Researcher: This site mixes greasy and aromatic side chains with positive charges and a stretch of exposed backbone, so a binder has to cover the nonpolar surface without stranding the polar groups. The target is a DUF6922 domain-containing protein from Cytophagales.

Target sequence: MMLKLRRPLFWDIKESDIEKVIAESPEWVIPRVFDYGTLADIREVINLYGEEKTKEMLSRNKMKPLVRSMAYLFLQFDPEKRYAS

Starting minibinder, 72 residues: QKKLIKKYKKKLKKAGVKSAEELLEIMVELLKKHFREIEEEALRNGAESAEEELDRASEFFVSMFEDVKASL

How do they fit together?

Modeller: The structures are computed, and every verdict on binding comes from assessing those models rather than from measurement. The binder's second helix lies across the target's L39, L66, M70 and F74, while its third runs past the target's P65, R68, Y72, R82 and Y83. Each mutant is compared with the baseline, the best design so far.

Researcher: Take K32F with S58Y. Binder K32 hydrogen-bonds to the target's G37 backbone and rests against L66 and M70, while binder S58 hydrogen-bonds to target S69 and Y83. Does the pair reduce affinity?

Modeller: Yes, predicted affinity falls sharply, and no reliable bound arrangement emerges. Phenylalanine cannot replace lysine's hydrogen bond, and tyrosine may be too large for serine's place, but either could be responsible.

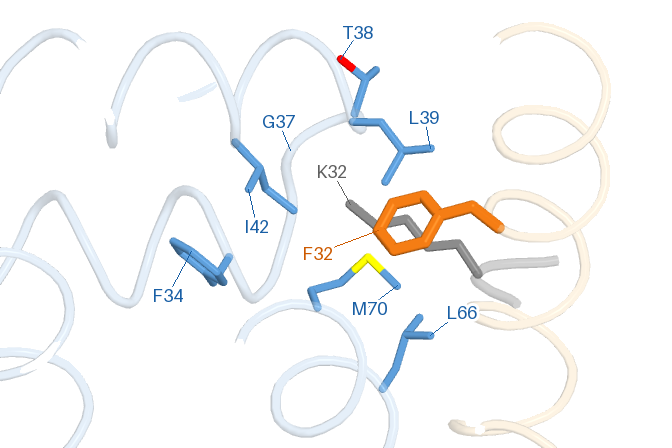
K32F is shown near target G37, L66 and M70, with the old side chain gray, the new one orange and target residues blue. Here and below, any dashes link polar atoms that lie close in one sampled model; only those that persist from model to model count as bonds in the text.

Researcher: Binder E29 grazes target T38, and binder E51 forms a salt bridge with target K62 and touches P65. Might E29K, K32E and E51F together, also replacing the lysine at target G37, be expected to bind more poorly?

Modeller: Yes, far poorer binding is expected, with no trustworthy placement. Glutamate at 32 could be repelled by backbone carbonyls, and phenylalanine at 51 cannot form a salt bridge, though neither effect is isolated.

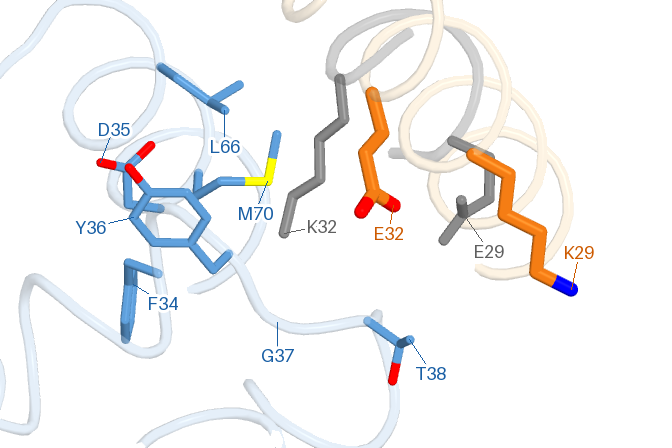
K32E and E29K are laid onto the baseline's pose near target G37 and T38.

Researcher: Binder L24 sits against target L39, L73 and F74. Binder D55 touches target P65 and pairs with R68 and R82. Suppose someone swapped in L24R and D55T. Would that be an upgrade?

Modeller: No, a predicted downgrade. R24 keeps L73 and F74 and hydrogen-bonds to the L73 backbone, but leaves L39. T55 hardly reaches its neighbours. A charge on a greasy patch and the lost salt bridges are both plausible costs.

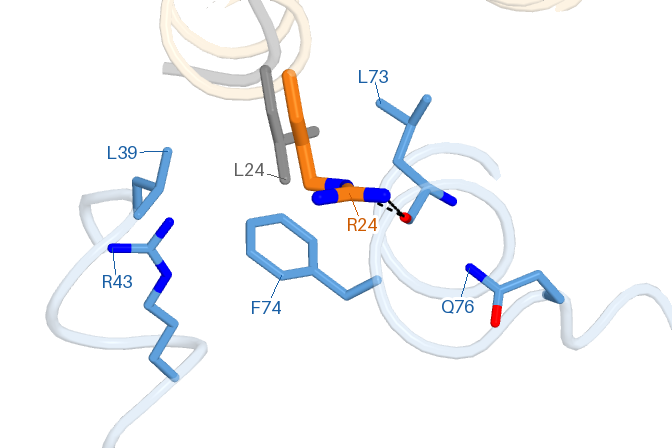
L24R is shown with target L39, L73 and F74.

Researcher: Binder E59 pairs with target R82 and leans on Y83. Would E59L disrupt binding?

Modeller: No, modelled binding looks undisturbed. Leucine lies against both residues, while binder D55 loses touch with target P65. The salt bridge seems dispensable, or nonpolar contact compensates.

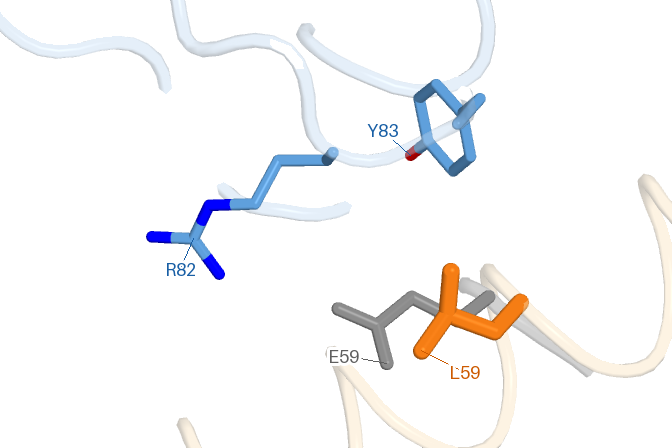
E59L is shown with target R82 and Y83.

Researcher: What does L24I do, where the leucine meets target L39, L73 and F74?

Modeller: Nothing notable; predicted binding holds steady. Isoleucine retains only F74, and binder F65 gains contact with target Y72. A nonpolar side chain of similar size apparently suffices.

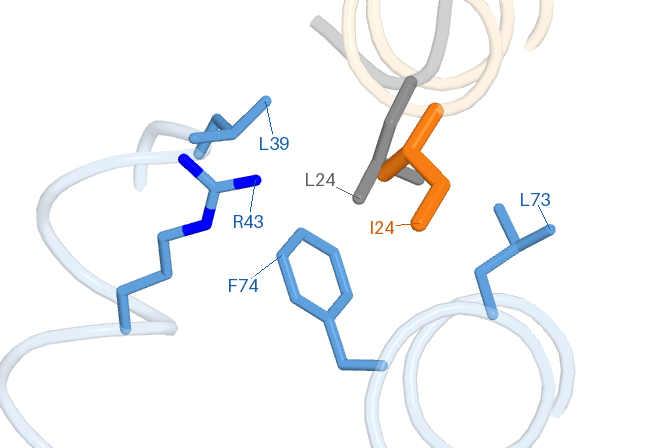
L24I is shown with target L39, L73 and F74.

Researcher: E29L with K32G replaces the glutamate brushing target T38 and the lysine bonded to target G37. Does this mutant bind more tightly than the baseline?

Modeller: No, predicted binding is much weaker, and the model cannot settle on a pose. Glycine removes the side chain and tends to destabilize helices. Every mutant so far lacking lysine at 32 fares badly, which casts suspicion there, although each carries other mutations.

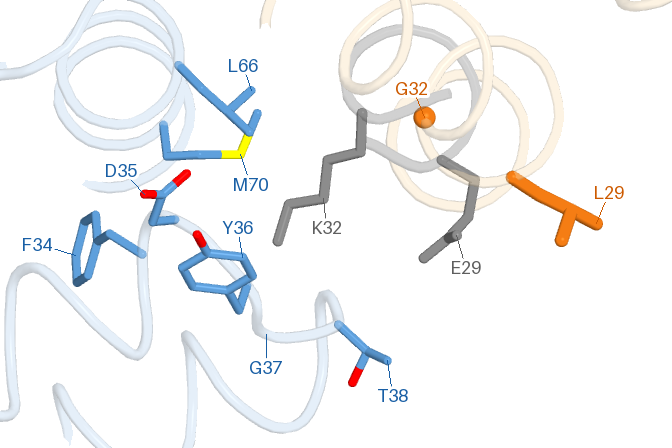
K32G and E29L are laid onto the baseline's pose near target G37 and T38.

Researcher: Binder L31, like K32, contacts target L66 and M70. Does L31I with K32R reduce affinity?

Modeller: No, it raises predicted affinity, and both mutations enter the baseline. I31 makes only glancing contact. R32 hydrogen-bonds to the target backbone at F34, D35 and G37 and lies against Y36 and M70. Arginine's broad, donor-rich tip suits a cluster of carbonyls, a likely but unisolated explanation.

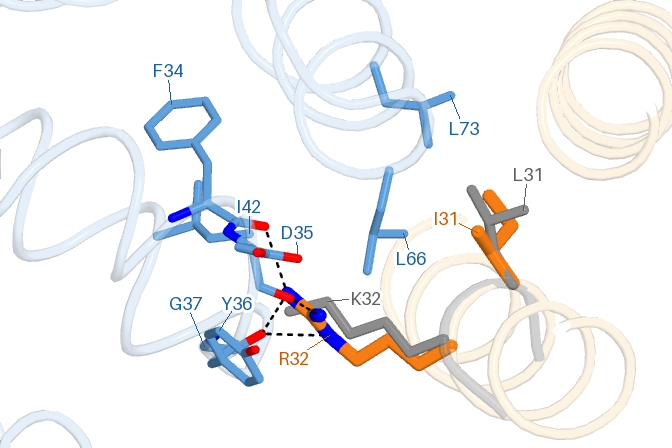
K32R and L31I are shown with target F34, D35, G37 and L66.

Researcher: Binder E21 forms a salt bridge with target R43, and L24 covers target L39, L73 and F74. Might E21D with L24A be expected to bind more poorly?

Modeller: Yes, much poorer binding is expected. D21 keeps the bridge, but A24 only brushes L39, and binder D55 slips off target P65. Uncovering the nonpolar patch is the likelier cause.

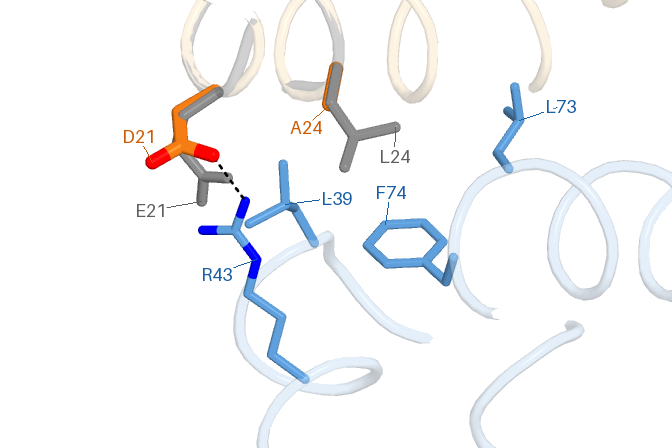
L24A and E21D are shown with target L39, R43, L73 and F74.

Researcher: Binder V28 nestles against target M70 and F74. Would swapping in V28I be an upgrade?

Modeller: No, a downgrade in the predictions. Isoleucine keeps both and adds target L39, so the contacts don't explain the loss. Perhaps the extra carbon crowds an already snug fit.

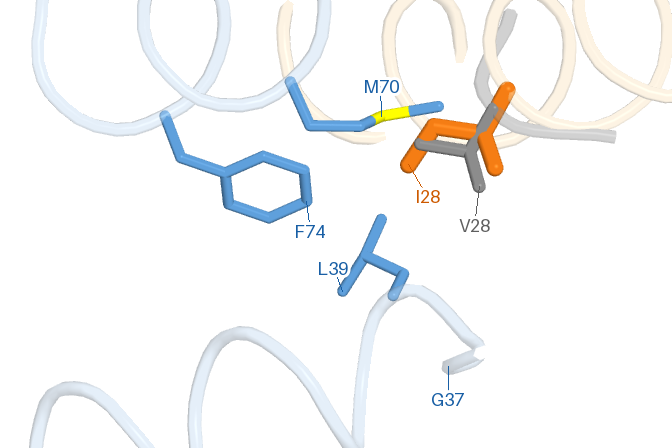
V28I is shown with target L39, M70 and F74.

Researcher: Would E21D, R32K and S58A disrupt binding? The old residues engage target R43, the backbone around G37, and S69 and Y83, respectively.

Modeller: No, predicted binding looks undisturbed. D21 holds its bridge, K32 bonds to G37 and touches target L66, A58 rests on Y83, and binder V62 gains target L73. Unless effects cancel, arginine's extra hydrogen bonds and serine's hydroxyl are dispensable, which tempers the credit given to R32.

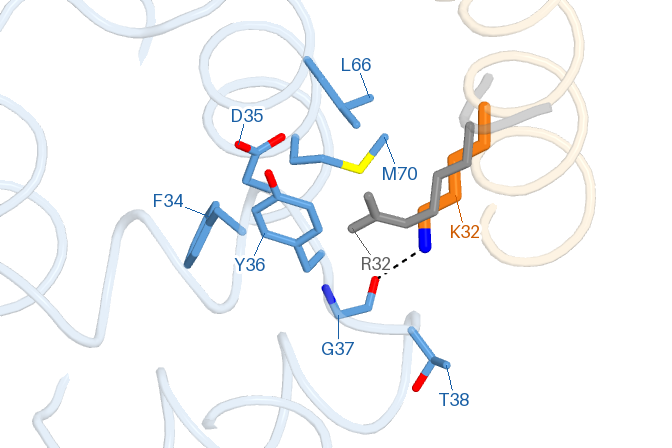
R32K is shown with target F34, D35, G37 and L66.

Researcher: In this baseline, binder E59 just leans on target Y83. What does E59N do?

Modeller: Nothing notable in the model. Asparagine skims target R82 and Y83, and binder D55 loses target P65. Position 59 appears tolerant.

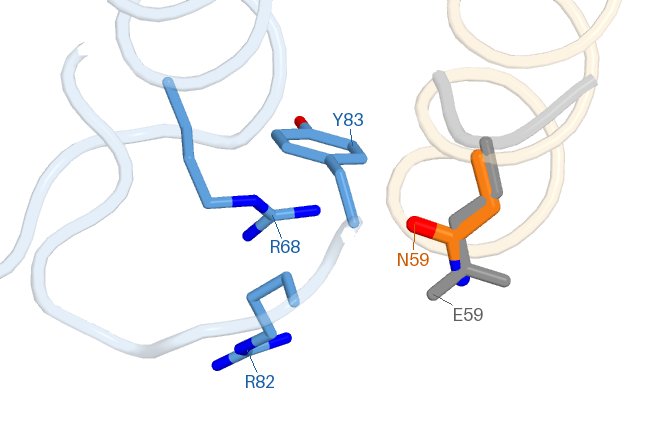
E59N is shown with target R82 and Y83.

Researcher: Binder L54 rests on target P65. Does the L54E mutant bind more tightly than the baseline?

Modeller: Yes, it is predicted to bind more tightly, and it becomes the baseline. E54 still rests on P65, while binder D55 leaves it. No new salt bridge explains the gain, though an acid may suit the nearby positive charges.

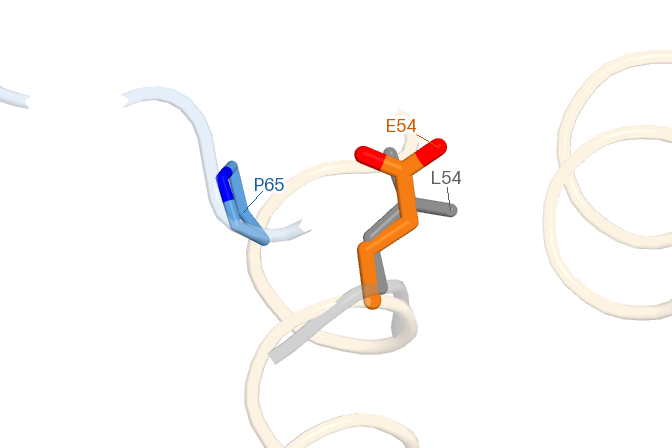
L54E is shown with target P65.

Researcher: Does E21Q, at the salt bridge with target R43, reduce affinity?

Modeller: No, it leaves computed affinity about where it is. Glutamine hydrogen-bonds to R43, so a neutral polar partner seems sufficient.

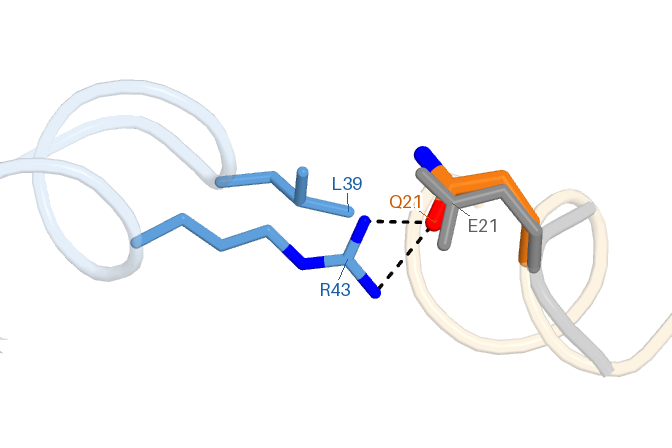
E21Q is shown with target L39 and R43.

Researcher: Binder E51 pairs with target K62 and touches P65, and D55 pairs with target R68 and R82. Might E51N with D55F be expected to bind more poorly?

Modeller: Yes, far poorer binding is expected. N51 keeps P65, F55 lies against P65, R68 and R82, and binder R32 gains target L66. The salt bridges at both positions vanish, and nonpolar contact seemingly cannot replace them.

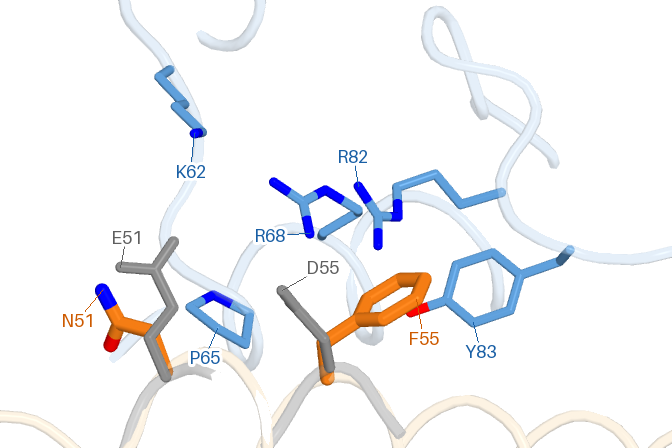
D55F and E51N are shown with target K62, P65, R68 and R82.

Researcher: Binder S58 hydrogen-bonds to target S69 and Y83, and binder E66 bonds to and leans on target Y72. Suppose someone swapped in S58H and E66F. An upgrade?

Modeller: No, a large predicted downgrade. H58 keeps the S69 bond and presses against Y72 and Y83, while F66 finds no lasting partner. Binder V62 loses Y83, and binder E51 trades target P65 for R82. That shift suggests crowding at 58, but losing E66's contacts may matter too.

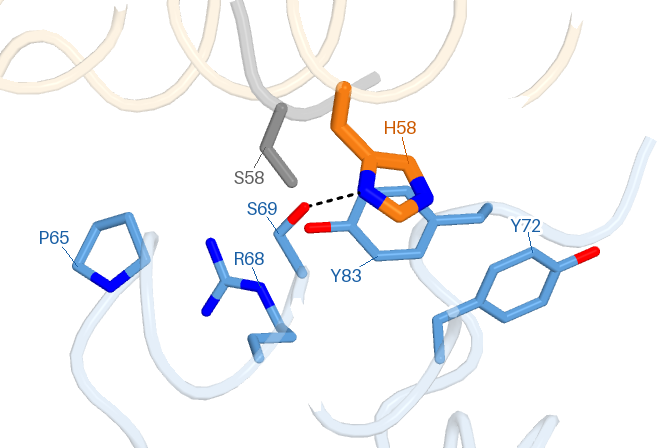
S58H is shown with target S69, Y72 and Y83.

Researcher: Binder E25 touches target L39. Would E25W disrupt binding?

Modeller: No, it looks undisturbed in the prediction. Tryptophan also touches only L39, so its extra bulk probably goes unused.

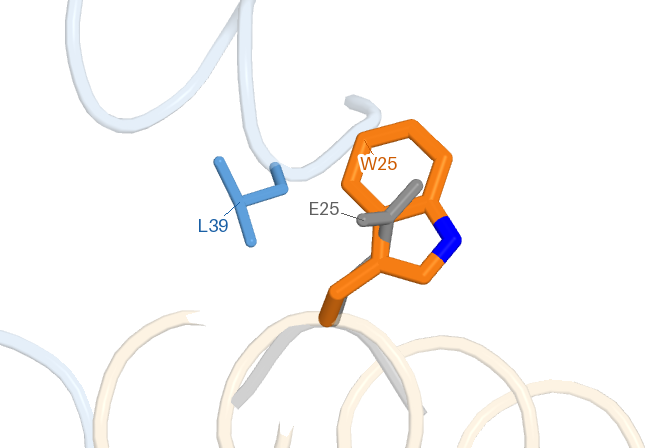
E25W is shown with target L39.

Researcher: What does E59L do in the current baseline, where the glutamate leans on target Y83?

Modeller: Predicted binding again holds steady. Leucine takes over the Y83 contact, which apparently needs no charge.

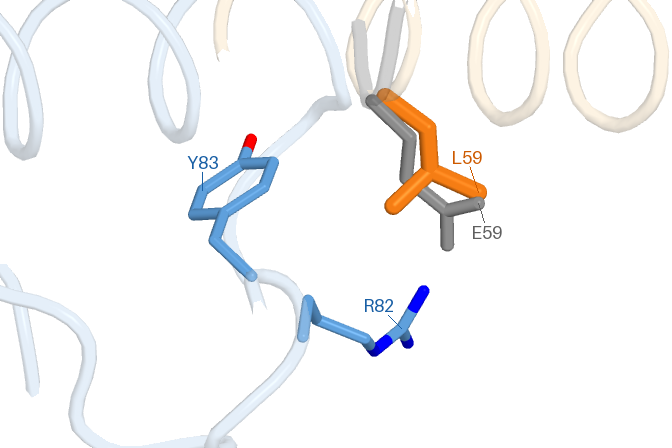
E59L is shown with target R82 and Y83.

Researcher: Consider E21W, D55V and V62L. Binder E21 pairs with target R43, D55 with target R68 and R82, and V62 sits against target Y72 and Y83. Does this mutant bind more tightly?

Modeller: No, modelled binding is much weaker. W21 merely grazes target L39, and V55 touches only P65. L62 adds target S69 and L73, while binder S58 loses its S69 bond. Lost salt bridges are a plausible cause, though crowding by leucine cannot be excluded.

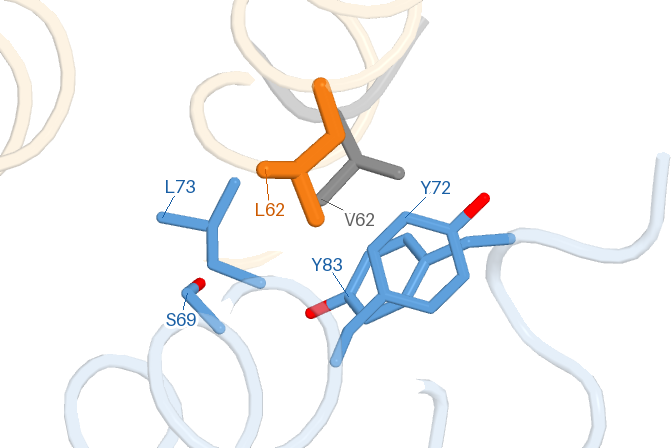
V62L is shown with target S69, Y72, L73 and Y83.

Researcher: Binder E59 leans on target Y83, F65 on target L73, and E66 bonds to and rests on target Y72. Do E59D, F65Y and E66K reduce affinity?

Modeller: No, they raise predicted affinity, and all are kept. D59 forms a salt bridge with target R82, Y65 spans Y72 and L73, and K66 lies along Y72 while hydrogen-bonding to the Y83 backbone. Binder D55 and V62 also gain packing against target R82 and S69, respectively. Any of these could contribute.

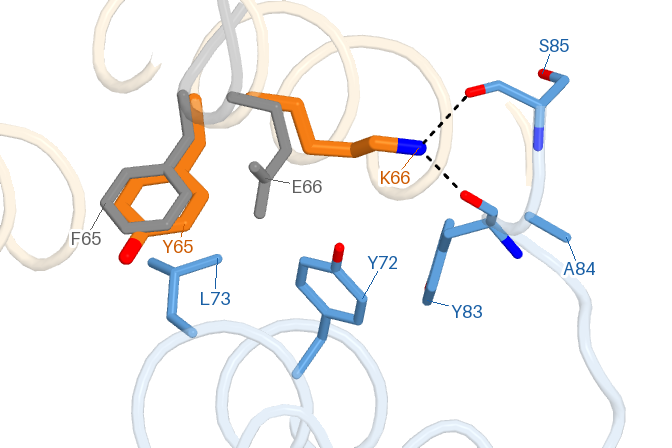
E66K and F65Y are shown with target Y72, L73 and Y83.

Researcher: Which design comes out best overall?

Modeller: That one, carrying L31I, K32R, L54E, E59D, F65Y and E66K. It is predicted to bind far better than the start, and its interface is modelled with confidence.

Final sequence: QKKLIKKYKKKLKKAGVKSAEELLEIMVELIRKHFREIEEEALRNGAESAEEEEDRASDFFVSMYKDVKASL

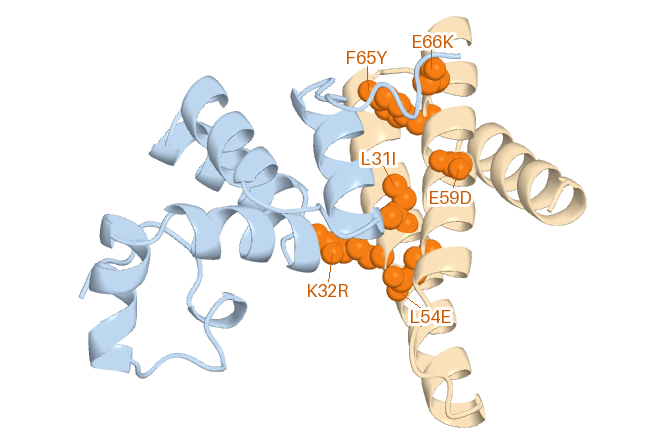
The final complex shows the target in pale blue, the binder in pale orange and the changed side chains as orange spheres.

Researcher: So what does this target want from a binder?

Modeller: On the second helix, the predictions favor leucine or isoleucine at 24 and valine at 28, covering the target's patch around F74, with arginine or lysine at 32 donating to the backbone around target G37. Binder I31 and F35 round out the nonpolar contact.

On the third, they favor acids at 51, 54 and 55, near target K62, P65, R68 and R82, and a small residue at 58. Binder V62, Y65 and K66 gather around target Y72 in the best design. Positions 25 and 59 are forgiving, and 21 accepts either acid or glutamine opposite target R43.

They argue against enlarging 28 and, less certainly because the mutations come in groups, against alanine or arginine at 24, losing the positive charge at 32, removing the acids at 51 and 55, or placing a ring at 58.